Biochemist: The target is an ADF-H domain-containing protein from Artemia franciscana.

Target sequence: MNVGFTVVDNCKIIFDQIKNGKMFRYVIYYIRNETAVEVEKTGERNASYDDFLKDLMVENGGEKECRYGVFDFQYTHHWQGTSETVLEKLILVGWCPGEARPKEKMLYASALDALKRFLGNHFQYIQATDYREASYETVEAKLNSMVRS

Starting minibinder: SSEGKTPAELADIRRRKQAEVLRKLEEAERVKERGKRTGNIAESRAEEKRLWRQAIKDFQDFLAAQ

Predicted complex (target, then binder):
Amino acid sequence: MNVGFTVVDNCKIIFDQIKNGKMFRYVIYYIRNETAVEVEKTGERNASYDDFLKDLMVENGGEKECRYGVFDFQYTHHWQGTSETVLEKLILVGWCPGEARPKEKMLYASALDALKRFLGNHFQYIQATDYREASYETVEAKLNSMVRS
Amino acid sequence: SSEGKTPAELADIRRRKQAEVLRKLEEAERVKERGKRTGNIAESRAEEKRLWRQAIKDFQDFLAAQ
């Protein structure tokens, strides 16, 4: 087990193209060789949240695997005394399905802080172990609860 | 803390913590598998998730303190 992880520079480049450049709507990261966090896949600006979940929830040979995913999440919020507005929030989803192998779960837990530090403090972290926890409805509810003062 | 410890001692502490956390995750897996064999799938999945969350939190707290 490796205690030090490298986050490959392309991870930040793609993240910035989601946050600032608006070129991509999402990115999926994975850990290569138990040492490096790398970009696995990107999604175009017109991609849906369902497209993101499909790419995030990877199976390999029938085995479920962990991943990280960043999505530019858009949702409707109702402000006090105002009409509704559409808000955007970057989310970082740590996908750790219950069926993943124990070593896989530990590997992704150990790299999480390195990834967070590398990307910066621009997102809401969501930990998900099954579809319901990553669903649009669950994420929307969490983000709405955090916006109210 | 890392105060007063050699690099070799720090690596050993880290290695032992990793082994401890892995054993806890493997125990969570055994709970899930036992539930499949005994027909207590929903209860065993809930307990497996609880054990997993405890082990991962402990590990992440350890890493943050390094």

Structural biologist: All structures here, and all verdicts on whether binding rises, falls or holds, are computed rather than measured.

Biochemist: The first round is Q60L. In the binder's second helix, Gln60 hydrogen-bonds to the backbone of the target's Ala109. What does leucine do there?

Structural biologist: The variant is predicted to bind more weakly, and no reliable bound arrangement emerges. Leucine's side chain cannot form that hydrogen bond, which may be the cost. The starting sequence remains the working design.

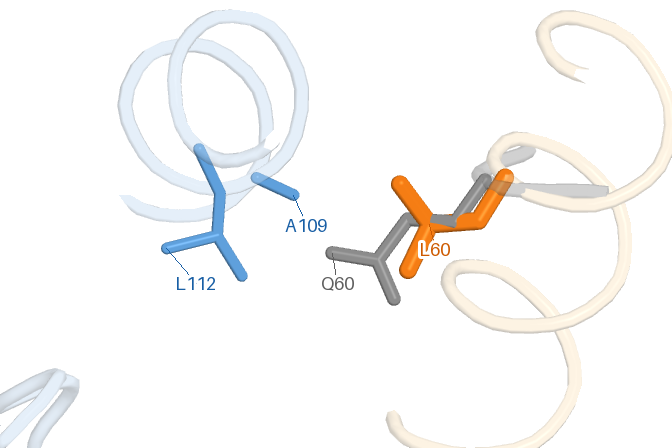
Q60L is shown near the target's Ala109 and Leu112, with the old side chain gray, the new one orange and target residues blue. In every panel, a dashed line is a polar contact in that particular model; the text follows the consensus of the predictions, so the two can differ.

Biochemist: What about Q18L? Gln18, in the binder's first helix, only grazes the target's Val3 and Met106.

Structural biologist: It underperforms in silico and is dropped. Its placement on the target is uncertain, and glutamine's faint contacts don't explain why a hydrophobic replacement fails beside hydrophobic neighbors.

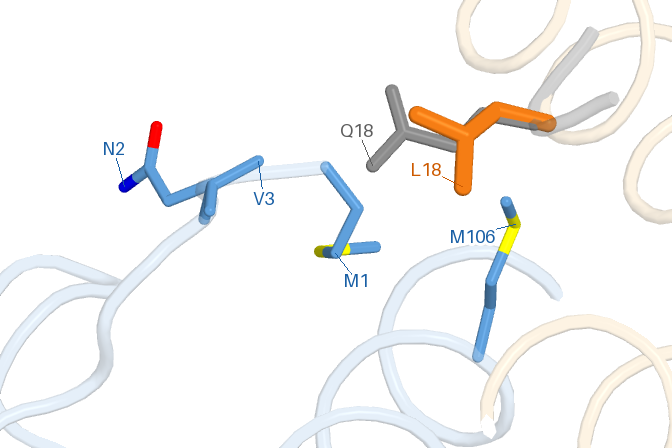
Q18L is shown with the target's Met1, Val3 and Met106.

Biochemist: Q18R+L63F changes that glutamine again, along with the binder's Leu63, which rests against the target's Ser110.

Structural biologist: The pair is predicted to bind more weakly, so neither is kept. There is no dependable model of the complex. Both side chains grow and might crowd the interface, but their effects cannot be separated.

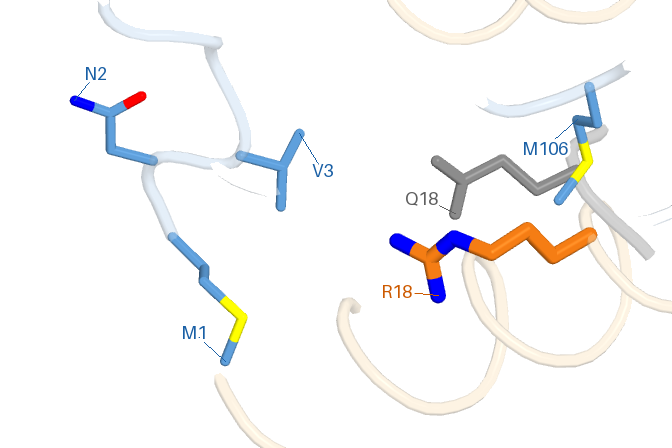
Q18R is shown with the target's Met1, Val3 and Met106.

Biochemist: And R53A+Q60E? In the binder's second helix, Arg53 forms a salt bridge with the target's Glu133, and Gln60 has its bond to Ala109.

Structural biologist: This variant underperforms in silico, without settling convincingly on the target, and is set aside. Alanine cannot make the salt bridge, and glutamate, like leucine earlier, cannot donate a hydrogen bond to a backbone carbonyl. Either loss could matter.

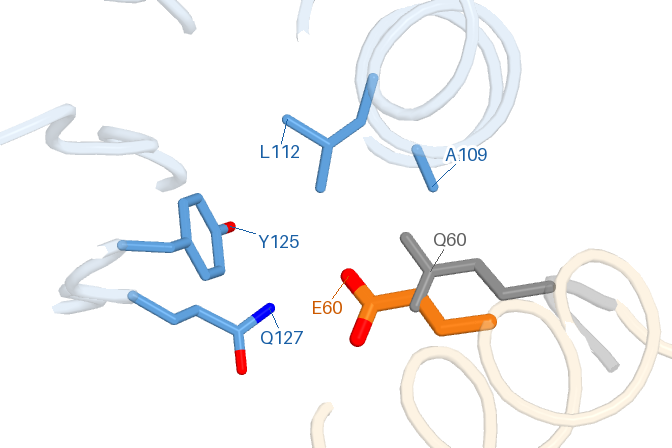
Q60E is shown with the target's Ala109, Leu112, Tyr125 and Gln127.

Biochemist: How does R45I fare? Arg45, also in the binder's second helix, just brushes Glu99 in a target loop.

Structural biologist: Predicted binding is about unchanged. Isoleucine makes no lasting contact with the target, so the arginine probably contributes little despite the opposite charge nearby. The working design stays as it is.

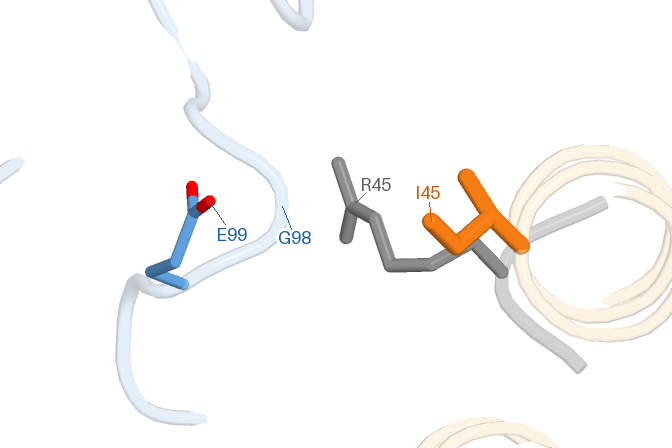
R45I is shown with the target's Gly98 and Glu99.

Biochemist: Next is R14T+W52D. The binder's Arg14, in the first helix, lies against the target's Val3. Trp52, in the second, covers the target's Cys96, Lys105, Gln127 and Thr129.

Structural biologist: Together they outperform the starting sequence in silico, and this becomes the working design. Thr14 still meets Val3. Asp52 gives up most of the tryptophan's contacts but lies against Lys105 and forms a salt bridge with it.

Elsewhere, the binder's Leu25 reaches Lys105 and its Glu29 reaches Pro102. Its Val21 leaves Met106, and its Lys32 and Gln60 lose their backbone hydrogen bonds to Gly98 and Ala109. Pairing a charge with the lysine may suit this partly polar patch better than covering it with a large ring, but neither substitution can be credited alone.

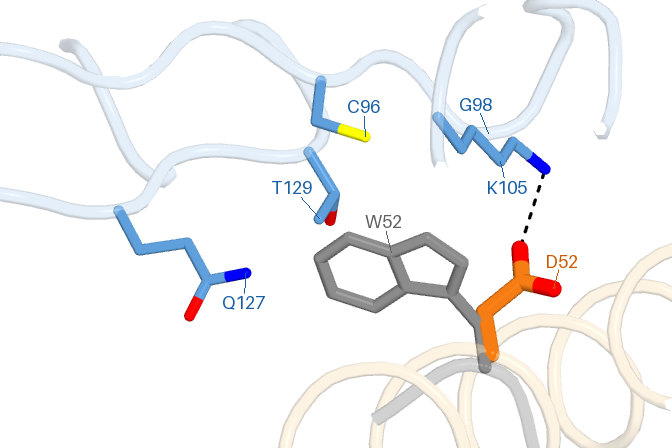
W52D is shown with the target's Cys96, Gly98, Lys105, Gln127 and Thr129.

Biochemist: Then L25R. The binder's Leu25 now nestles against Pro102, Lys105 and Met106 on a target helix.

Structural biologist: It is predicted to bind far more weakly than the working design and is discarded. No trustworthy binding mode appears. Arginine would bring a positive charge into a largely hydrophobic contact, right beside the target's Lys105, which plausibly accounts for the damage.

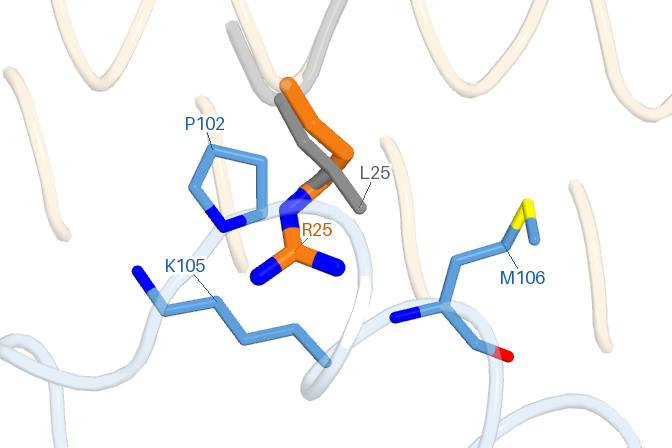
L25R, laid onto the earlier design's pose, is shown with the target's Pro102, Lys105 and Met106.

Biochemist: What happens with L22N+L63S? The binder's Leu22 touches the target's Pro102 and Lys103 from the first helix, while Leu63 touches Ser110 from the second.

Structural biologist: That combination underperforms by a wide margin in silico, so both leucines stay. The models give it no clear position on the target. Swapping leucines for small polar residues probably removes useful packing, and asparagine also favors helices less, though the blame cannot be divided.

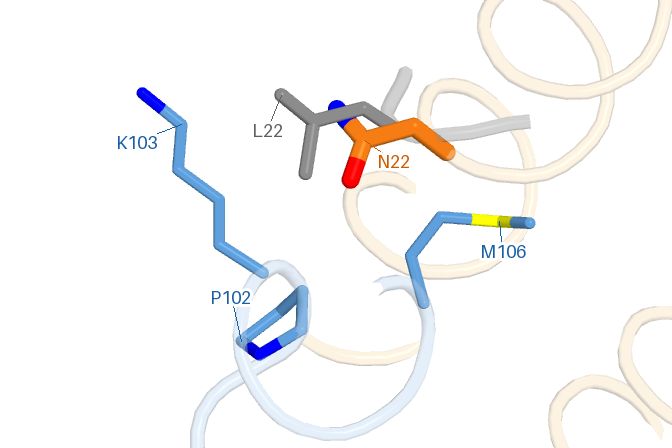
L22N is shown with the target's Pro102, Lys103 and Met106.

Biochemist: Q18F returns to the binder's Gln18, which in the working design sits against the target's Met106.

Structural biologist: Weaker binding is predicted, and glutamine stays. The ring touches both Met1 and Met106 of the target, while the binder's Val21 regains Met106 and its Ile56 reaches Lys105. However, the binder's Glu26 loses Pro102 and its Phe59 loses Ser110. The bulk may shift the binder, so new contacts come at the expense of existing ones.

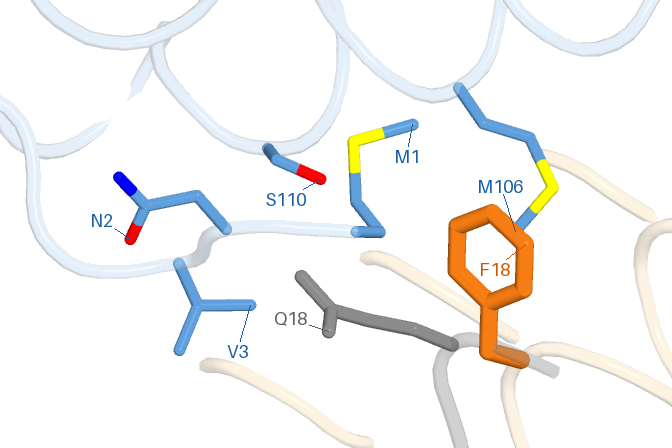
Q18F is shown with the target's Met1, Val3, Met106 and Ser110.

Biochemist: And E26A? Glu26, in the binder's first helix, leans on the target's Pro102.

Structural biologist: The variant is predicted to bind much more weakly and is not kept. Alanine hardly reaches the proline. The binder's Leu22 picks up Met106, but its Leu25 loses that methionine and its Glu29 loses Pro102. Glutamate's length may help seat this stretch of helix, since a charged residue can also pack through its carbon chain.

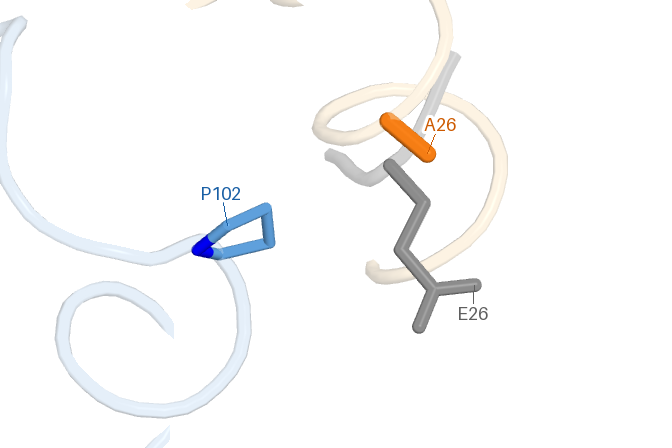
E26A is shown with the target's Pro102.

Biochemist: What of Q18N, which shortens the binder's glutamine beside the target's Met106 but keeps the amide?

Structural biologist: In silico it underperforms, and the working design stands. Asn18 still touches Met106. The binder's Val21, Ile56 and Gln60 gain contact with Met106, Lys105 and Ala109 respectively, while its Leu25 loses Lys105. Those shifts offer no clear explanation. Taken with the other variants here, the result suggests that glutamine's particular combination of reach and neutral polarity matters.

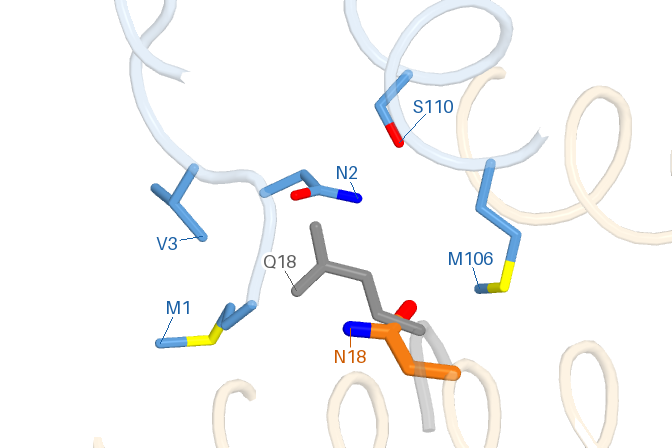
Q18N is shown with the target's Met1, Val3, Met106 and Ser110.

Biochemist: Now E48S. Glu48, in the binder's second helix, forms a salt bridge with the target's Lys105.

Structural biologist: This one is predicted to bind more tightly and becomes the working design. Serine has no persistent contact with the target. The binder's Lys32 recovers its hydrogen bond to the Gly98 backbone, although it also comes near the like-charged Lys105. With the binder's Asp52 already pairing with Lys105, Glu48 may be redundant, and a smaller residue could leave room beside the target's loop.

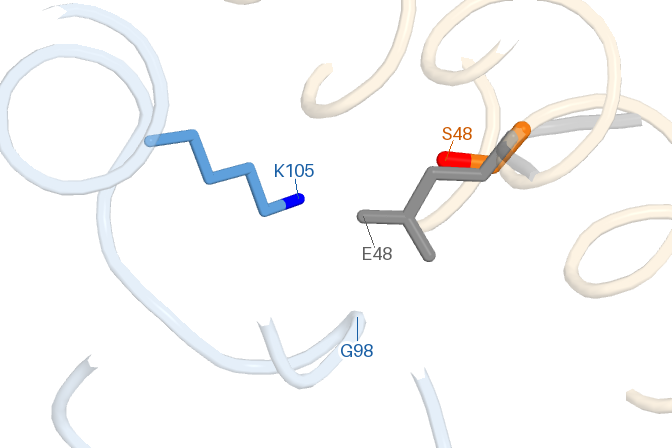
E48S is shown with the target's Gly98 and Lys105.

Biochemist: How about E29H? At this point Glu29, in the binder's first helix, only skims the target's Pro102.

Structural biologist: The two designs perform about equally in silico, so glutamate stays. Histidine does settle against the proline, but a closer contact at this spot apparently adds little.

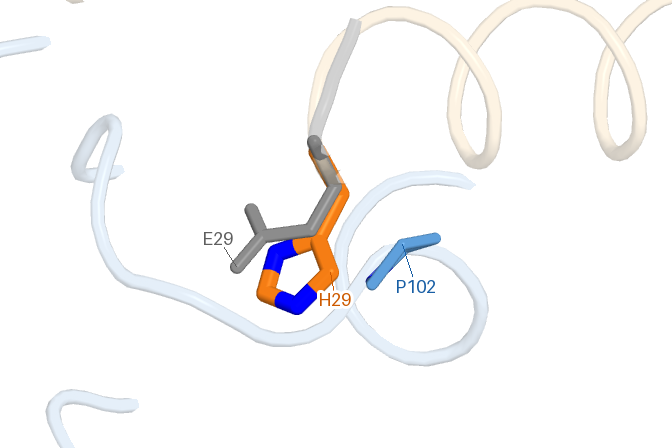
E29H is shown with the target's Pro102.

Biochemist: K32R alters the binder's first-helix lysine that bonds to the target's Gly98 backbone and sits near Lys105.

Structural biologist: It outperforms the working design in silico and takes its place. Arg32 lies against Gly98. The binder's Val21 returns to Met106, and its Gln60 both touches Ala109 and hydrogen-bonds to that backbone again, while its Thr14 loses Val3 and its Phe59 loses Ala109. Arginine's broad, flat tip may fit an exposed glycine better, though the gain could also come from those shifts.

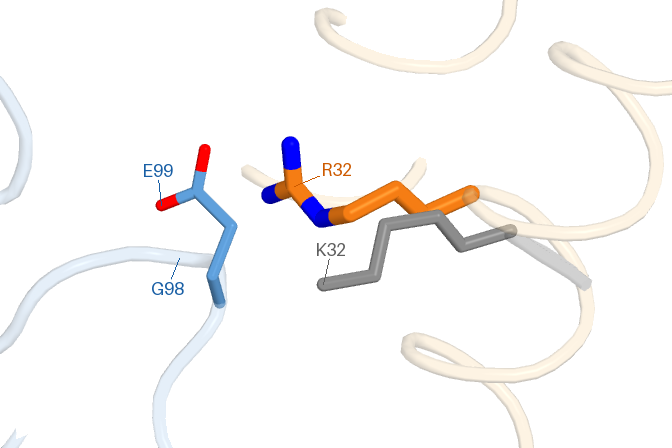
K32R is shown with the target's Gly98 and Glu99.

Biochemist: And V21L? Val21, in the binder's first helix, is in contact with the target's Met106.

Structural biologist: Tighter binding is predicted, and the substitution joins the working design. Leu21 keeps the Met106 contact. The binder's Thr14 regains Val3, and its Gln18 hydrogen-bonds to Ser110. In the binder's second helix, Phe59 leaves Met106, Leu63 leaves Ser110, and Gln60 stops packing against Ala109 while keeping its hydrogen bond. Leucine reaches farther than valine and favors helices more, and either property could help.

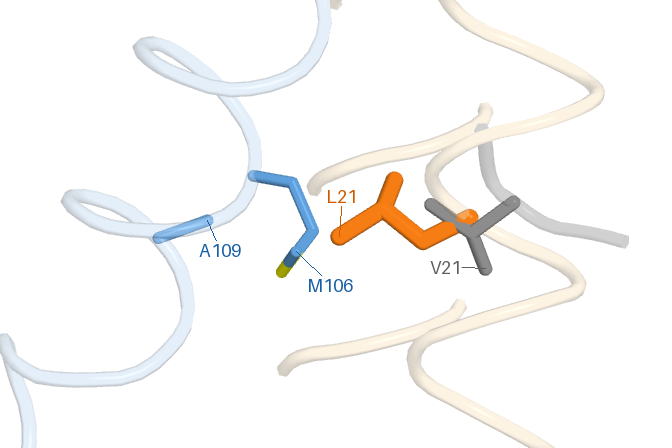
V21L is shown with the target's Met106 and Ala109.

Biochemist: What does T14K do? The binder's Thr14 rests on Val3, near the target's N-terminus.

Structural biologist: Predicted binding stays roughly level, so threonine remains. Lysine touches Val3 too, as the original arginine does, suggesting that this position accepts quite different side chains.

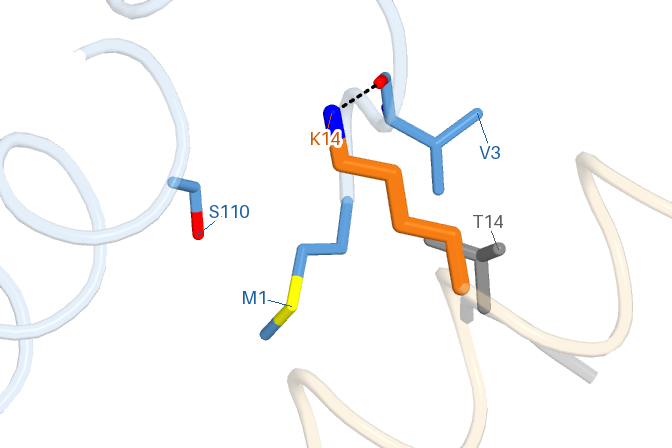
T14K is shown with the target's Met1, Val3 and Ser110.

Biochemist: Which design comes out best overall?

Structural biologist: The one carrying R14T+V21L+K32R+E48S+W52D. It is predicted to bind far more tightly than the starting sequence, with a confidently modelled interface.

Its sequence is: SSEGKTPAELADITRRKQAELLRKLEEAERVRERGKRTGNIAESRAESKRLDRQAIKDFQDFLAAQ

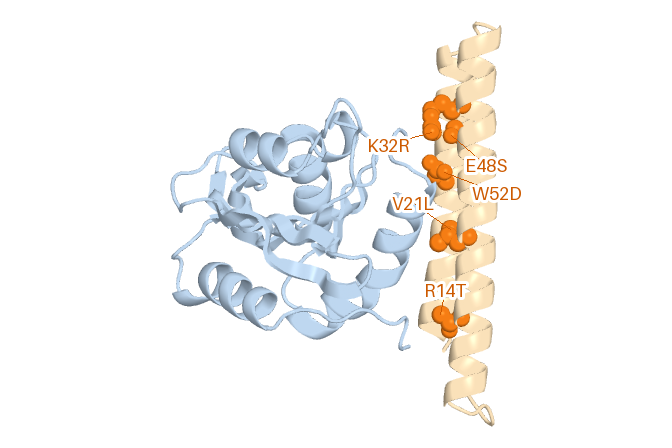
The whole final complex is shown with the target pale blue, the binder pale orange and the side chains that differ from the start as orange spheres.

Biochemist: So what does this target want from a binder?

Structural biologist: The predictions favor hydrophobic packing along the target helix bearing Pro102 and Met106, supplied by leucines at binder positions 21, 22 and 25, with the long side chain of Glu26 against the proline. They favor glutamine at binder position 18, which touches Met106 and bonds to Ser110.

Around that core, they favor the binder's Arg32 at the target's Gly98, where the final model shows a backbone hydrogen bond despite Lys105 nearby. Lys105 itself is paired with the binder's Asp52, with a small serine preferred over another acid at position 48. The binder's Lys49 and Arg53 bridge to the target's Asp130 and Glu133, and its Ile56, Phe59 and Gln60 meet Ala109 and Ser110, though most of these are not tested individually. Binder positions 14, 29 and 45 appear tolerant.

Above all, the predictions argue against arginine at binder position 25, trimming Glu26 to alanine, or making Leu22 and Leu63 small and polar together. They also disfavor the replacements tried for Gln18 and Gln60, even where those add contacts.